Side-chain edits in a minibinder against acyl carrier protein

The starting design is a helical minibinder of 81 residues that rests its second and third helices against a largely helical, acidic patch on an acyl carrier protein from Pentapetalae. All structures and outcomes here are computed predictions, and none has been checked by experiment.

Target sequence: MALRAAVLRHVRVPLQAAPKLQPWRAMSSHGDDHLSKEEVVERVLAVVKDFPKVDPSRVSPDVHFQKDLGLDSLDNVEIVMALEEEFKLEIPDKEADKIDSCHLAIEYISNHPMAG

Starting binder: GLSEEELEEDRRLAEEIEREYRERAEARVRDVAGRAEFEAFLERLRRHLRQIRDPRIRAELIARLRRIFEEADRLMAELAQ

Predicted starting complex, target first:
Amino acid sequence: MALRAAVLRHVRVPLQAAPKLQPWRAMSSHGDDHLSKEEVVERVLAVVKDFPKVDPSRVSPDVHFQKDLGLDSLDNVEIVMALEEEFKLEIPDKEADKIDSCHLAIEYISNHPMAG
Amino acid sequence: GLSEEELEEDRRLAEEIEREYRERAEARVRDVAGRAEFEAFLERLRRHLRQIRDPRIRAELIARLRRIFEEADRLMAELAQ
Repeated sequence: MALRAAVLRHVRVPLQAAPKLQPWRAMSSHGDDHLSKEEVVERVLAVVKDFPKVDPSRVSPDVHFQKDLGLDSLDNVEIVMALEEEFKLEIPDKEADKIDSCHLAIEYISNHPMAG
Repeated sequence: GLSEEELEEDRRLAEEIEREYRERAEARVRDVAGRAEFEAFLERLRRHLRQIRDPRIRAELIARLRRIFEEADRLMAELAQ
């Protein structure tokens, strides 16, 4: 059981249902599917750490761009644009204006159905 | 793949964005009202930058905006002393 011994004989359990199934595990691994939060976290942190002014050792999933990393408003604009490019999104201005931390970026992207 | 016409449109837009940015960066140095105007412009800046389709022209523009920002920031620090 603990194993995938049953891989999906189901595969799922729904495994069993028949397999209808295609084994659904796959559904969490694509750009058009919902990205895992862990993947989103890793990619968001990588983008932020790559900025020249940023000390990578100070980056964590909850840091604020301006208050904690010392970035300015133009840096904030650039970071949000870099995230749009990384995840292949267009974030509406109203939502982008709210993204001032890694936490908010992670939450927005994790819940976005088209993030890649 | 952009046409020459599309590239020229991007260059023209980049020049306009830079001009507006510089004007507001100068206002930011002068007083608190100018700082508010600059921040309001920043809220629209991403929308303007997305209109530039060529990534090289956009990257060059962003580099120019950063130089303008850094000079204005340096002047503000000098004035605060």

On binder helix 2, Arg46 lies across target Val80, Met81 and Ala96, forms salt bridges with Glu84 and Asp93, and hydrogen bonds to the backbone of Ile91. Binder Arg47 and Arg50 pair with target Asp93 and Glu84, respectively, while binder Leu49 meets target Met81 and binder Glu43 sits against target Asp97. On helix 3, binder Arg58 pairs with target Glu85, binder Ile62 rests on target Glu78, and binder Arg66 reaches target Leu74, Asp75 and Glu78.

Each variant is compared with the reference, meaning the best design so far, beginning with the starting design.

1. Q: Is predicted binding gained or reduced with E43R? A: Gained. On helix 2, binder Glu43 holds a negative charge close to target Asp97. Arginine lies against the same residue without that conflict, so relief of repulsion is a likely reason. Binder Phe69 also picks up a contact with target Leu74. This variant becomes the reference.

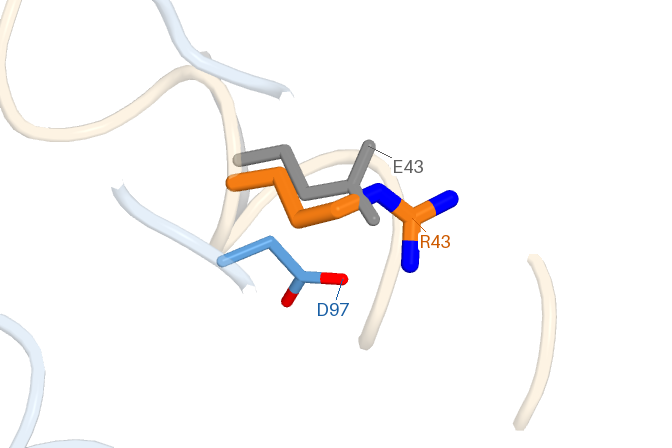
E43R beside target Asp97, with the old binder laid onto the new pose; in close-ups the old side chain is gray, the new one orange and target residues blue. These views use one predicted model apiece and draw its polar contacts as dashes; the text counts only contacts that most of the models share.

2. Q: R66K: keep or toss, binding-wise? A: Toss; predicted binding worsens. In the reference, binder Arg66 on helix 3 forms salt bridges with target Asp72, Asp75 and Glu78 and leans on Leu74, despite the nearby positive charge of target Lys53. With lysine, the binder cannot be placed reliably. The charge is the same, which suggests that arginine's broad guanidinium group is better at spanning this acidic cluster.

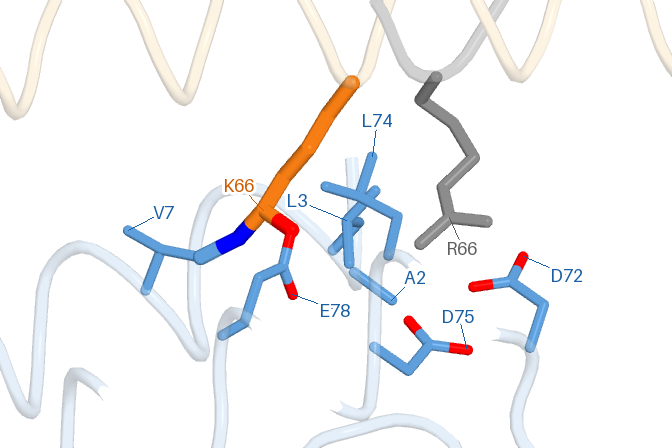
R66K, with target residues including Asp72, Leu74, Asp75 and Glu78.

3. Q: What does L65A do to modelled binding? A: Decline, and a large one. Binder Leu65 on helix 3 only grazes target Leu74, yet the alanine variant has no dependable binding position. So light a contact does not explain the loss. Leucine may instead support the packing of the binder's own helices.

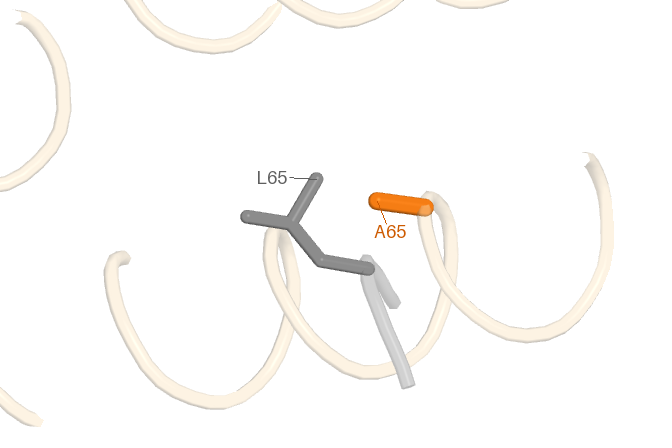
L65A, with no target residue near enough to be drawn.

4. Q: Is binding gained or reduced with R43G? A: Neither; the prediction is about the same. Binder Arg43 rests against target Asp97, whereas glycine just brushes Asp93 and Asp97. Since the side chain can go at little cost, the benefit of E43R probably comes from removing the acid. The reference retains Arg43.

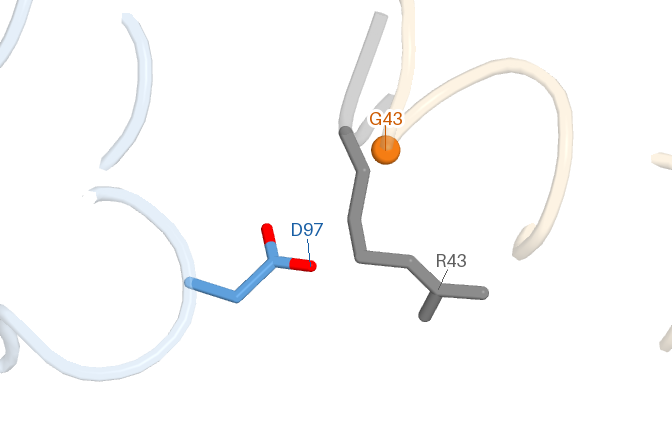
R43G beside target Asp97.

5. Q: R46D: keep or toss? A: Toss; computed binding worsens sharply. Binder Arg46 on helix 2 covers target Val80 and Met81, pairs with Glu84 and Asp93, and hydrogen bonds to the Ile91 backbone. With aspartate, no trustworthy arrangement of the complex emerges. A short, negative side chain presumably cannot span these partners and is repelled by the acids among them.

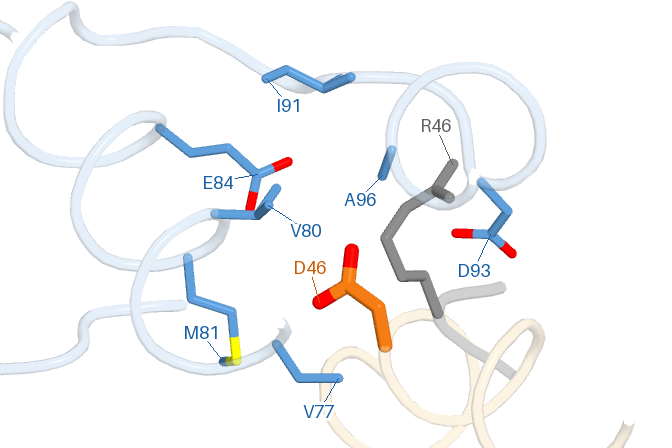
R46D among target Val80, Met81, Glu84, Ile91 and Asp93.

6. Q: What is the predicted binding consequence of F69P? A: None. Binder Phe69 on helix 3 lies against target Asp72 and Leu74, while proline makes no lasting contact. The binder shifts, and its Arg66 loses both the salt bridge to target Asp72 and the contact with Leu74. Proline also tends to disturb helices, so the roughly even result is unexplained. The edit is not carried forward.

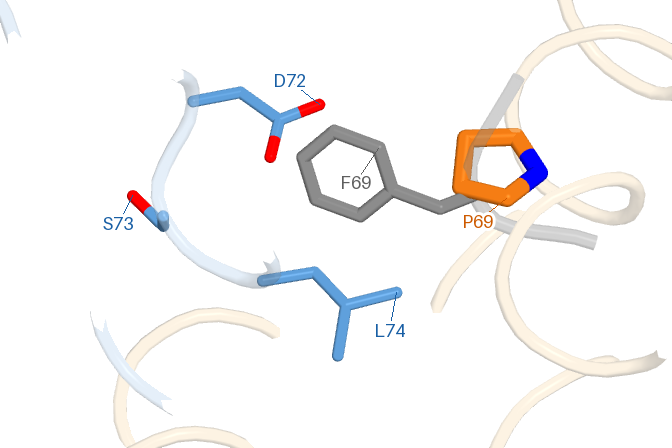
F69P near target Asp72, Ser73 and Leu74.

7. Q: Is modelled binding gained or reduced with F69Y? A: Gained, by a wide margin. Binder Tyr69 sits against target Asp72 and Leu74, just as phenylalanine does, so the contacts alone do not account for the gain. The added hydroxyl may suit a spot where polar groups border a nonpolar side chain. The reference now carries E43R and F69Y.

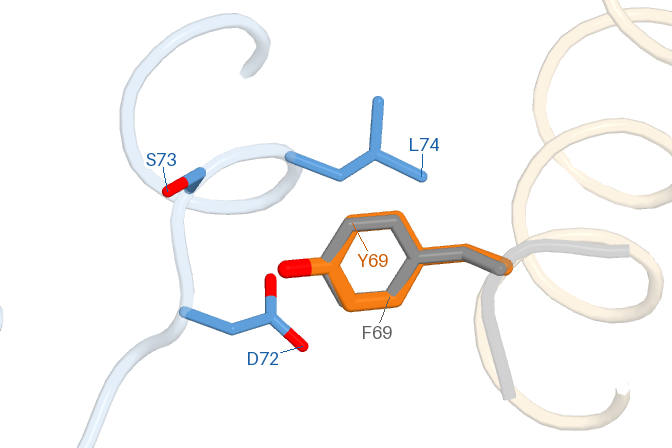
F69Y near target Asp72, Ser73 and Leu74.

8. Q: L65I: keep or toss, binding-wise? A: Toss; binding is predicted to be much worse. Both side chains make only glancing contact with target Leu74, but with isoleucine the binder shifts on the target. As alanine also fares badly, binder position 65 seems to need leucine's shape as well as its nonpolar bulk, perhaps to seat helix 3.

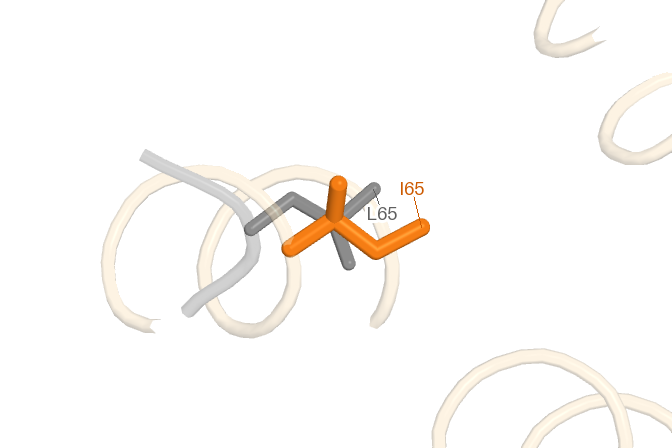
L65I, with no target residue close enough to show.

9. Q: Which word describes the expected effect of R43Q on binding? A: None. Binder Gln43 stays against target Asp97 and adds a hydrogen bond to it, with no clear benefit. Arginine, glycine and glutamine all appear acceptable here, which supports the idea that avoiding a negative charge is what matters. Arg43 stays in the reference.

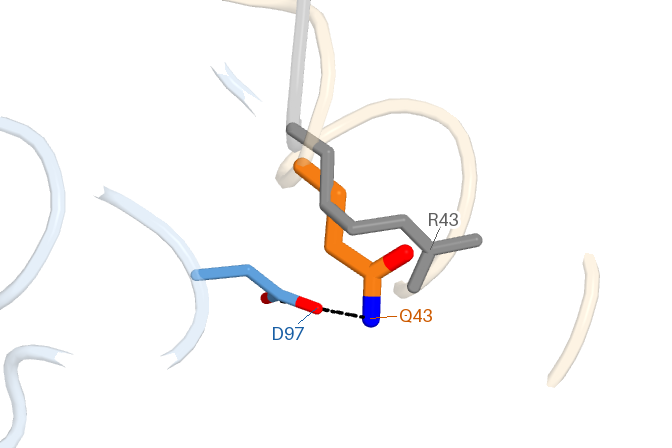
R43Q beside target Asp97.

10. Q: Is predicted binding gained or reduced with L45Q? A: Greatly reduced. Binder Leu45 on helix 2 makes a nonpolar contact with target Val77. Glutamine finds no stable partner on the target, and neighboring binder Arg46 no longer lies snugly against target Glu84. A polar amide is probably a poor match for this hydrophobic spot.

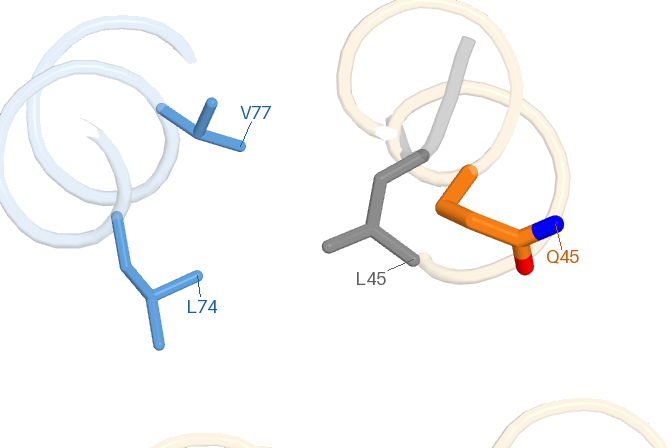
L45Q with target Leu74 and Val77.

11. Q: Y69L: keep or toss? A: Toss; modelled binding worsens. Leucine still touches target Asp72 and Leu74, but elsewhere binder Leu45 loses contact with target Val77. Tyrosine outperforms both leucine and phenylalanine, and proline roughly matches phenylalanine. This points to the hydroxyl-bearing ring, more than nonpolar contact alone, as the useful feature at binder position 69.

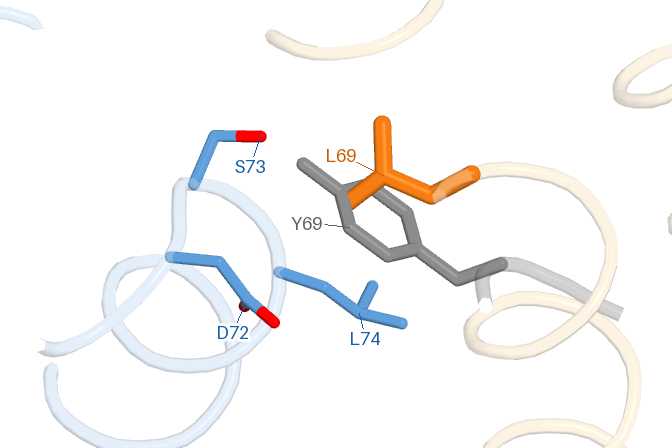
Y69L near target Asp72, Ser73 and Leu74.

12. Q: What is the computed binding consequence of R50T? A: Decline. In the reference, binder Arg50 on helix 2 forms salt bridges with target Glu84 and the loop residue Glu90. Threonine only skims target Met81 and Glu84, and the contact between binder Leu45 and target Val77 also disappears. Reaching these acids likely takes a long, positive side chain.

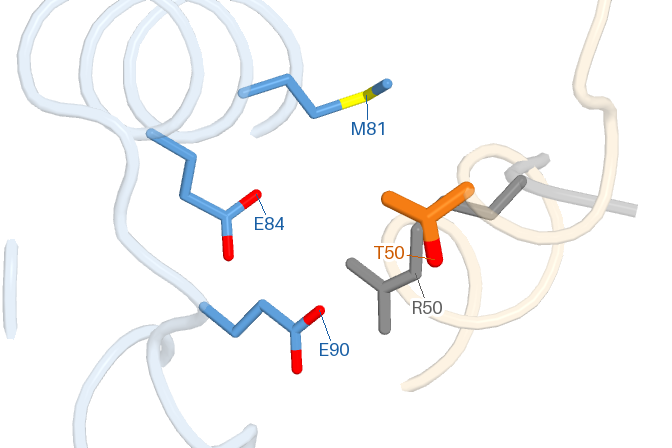
R50T with target Met81, Glu84 and Glu90.

13. Q: Is binding gained or reduced with R46D, now that the reference carries Tyr69? A: Reduced, and the predicted loss is again large. Binder Arg46 has the same network around target Glu84, Ile91 and Asp93 as before, and aspartate again leaves the binder's placement uncertain. The improvement on helix 3 apparently cannot offset this charge reversal on helix 2.

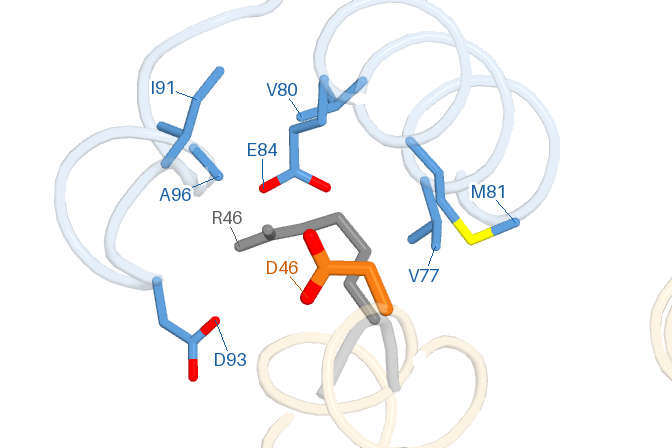
R46D laid onto the earlier design's pose, with target Val80, Met81, Glu84, Ile91 and Asp93.

14. Q: R44K: keep or toss, binding-wise? A: Either. Predicted binding is essentially unaffected. At binder position 44 on helix 2, arginine and lysine both make only faint contact with target Asp93, as fits a peripheral site. Binder Tyr69 gains a hydrogen bond to the backbone of target Ser73, without a clear overall benefit. The reference retains Arg44.

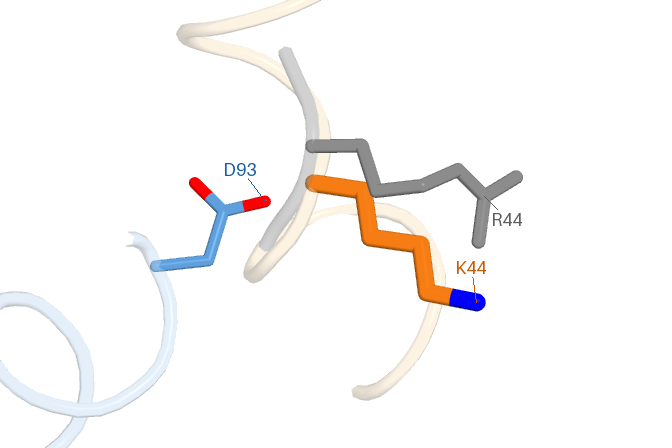
R44K beside target Asp93.

15. Q: What verdict sums up the modelled effect of L42R on binding? A: Decline, and it is steep. Binder Leu42 on helix 2 rests on target Ser73, whereas arginine forms a salt bridge with target Asp97 instead. Meanwhile, binder Arg50 loses its close fit against target Glu90, and binder Tyr69 comes away from target Leu74. The new charge pair seems to cost more in packing than it returns.

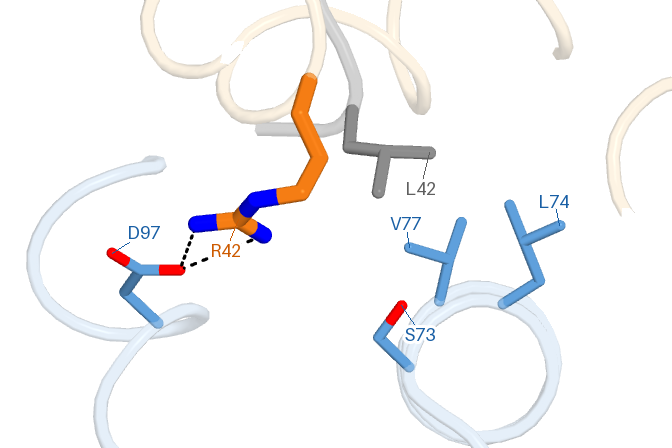
L42R with target Ser73, Leu74, Val77 and Asp97.

16. Q: Is computed binding gained or reduced with R46L? A: Strongly reduced. Binder Leu46 still contacts target Met81 and Glu84, but gives up Val80, the salt bridges to Glu84 and Asp93, and the hydrogen bond to the Ile91 backbone. Binder Arg50 takes over that backbone bond without rescuing the variant. Since a neutral replacement does poorly as well as an acidic one, the site appears to need arginine's reach, charge and hydrogen bonding.

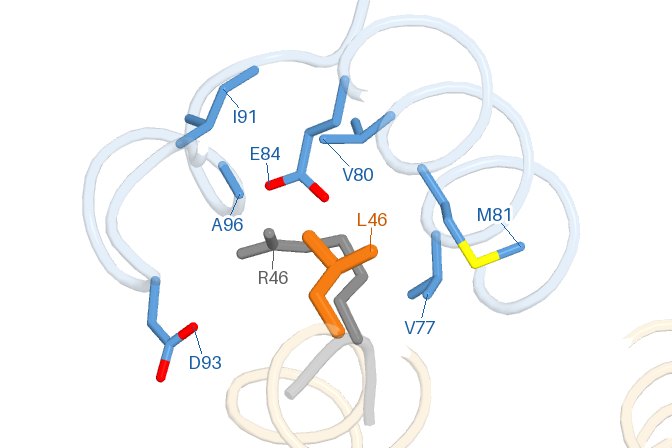
R46L among target Val80, Met81, Glu84, Ile91 and Asp93.

17. Q: E70D: keep or toss? A: Keep; predicted binding improves. Binder Glu70 on helix 3 has no consistent target contact, while aspartate sits near target Asp72, a pairing of like charges that would normally be unfavorable. The local contacts therefore do not explain the gain. Binder Arg46 adds a contact with target Val77, so a subtle change in fit may contribute. This variant becomes the reference.

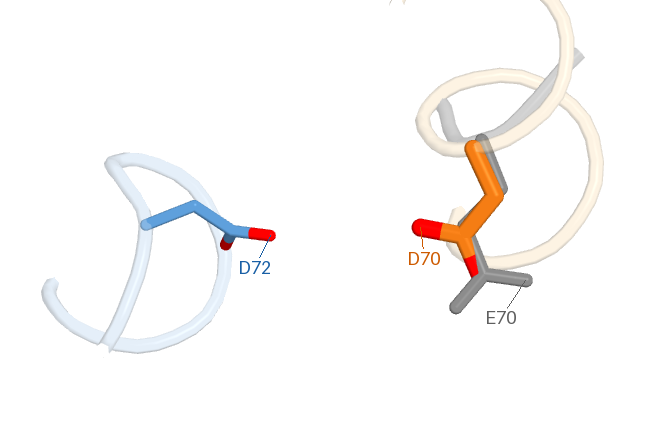
E70D beside target Asp72.

The best design overall combines E43R, F69Y and E70D. It is predicted to bind far better than the starting design, and its interface is modelled with confidence.

Final binder: GLSEEELEEDRRLAEEIEREYRERAEARVRDVAGRAEFEAFLRRLRRHLRQIRDPRIRAELIARLRRIYDEADRLMAELAQ

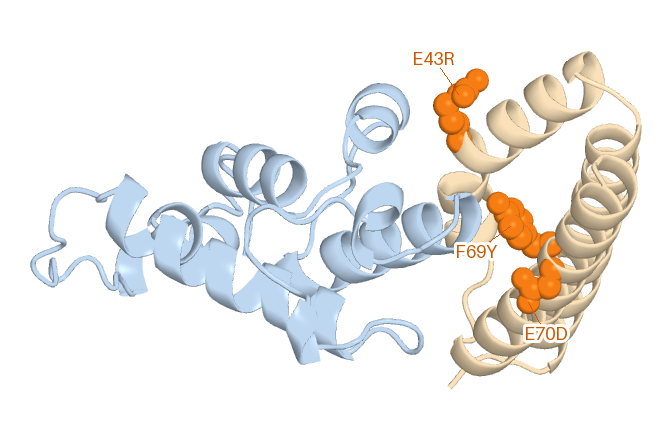
The whole final complex, with the target pale blue, the binder pale orange and the side chains changed by E43R, F69Y and E70D as orange spheres.

For this target, the predictions favor long, positive side chains aimed at particular acids. Binder Arg46 is central, linking target Glu84, Asp93 and the Ile91 backbone while covering Val77, Val80 and Met81. Binder Arg50 serves target Glu84 and Glu90. Binder Arg66 serves target Asp72, Asp75 and Glu78, where even lysine falls short.

Around those charges, the predictions favor tyrosine at binder position 69, against target Asp72 and Leu74 and within hydrogen-bonding reach of the Ser73 backbone. They also favor leucine at binder positions 42, 45 and 65, even where direct contact is light, and aspartate over glutamate at 70, for reasons that remain unclear. Binder position 43 accepts arginine, glutamine or glycine, and 44 accepts arginine or lysine.

The choices expected to weaken binding are an acid at binder position 43 or 46, shorter replacements for the key arginines, and a smaller or differently branched side chain at 65. Trading the leucines at 42 or 45 for polar or charged residues is also disfavored, even when the trade creates a salt bridge.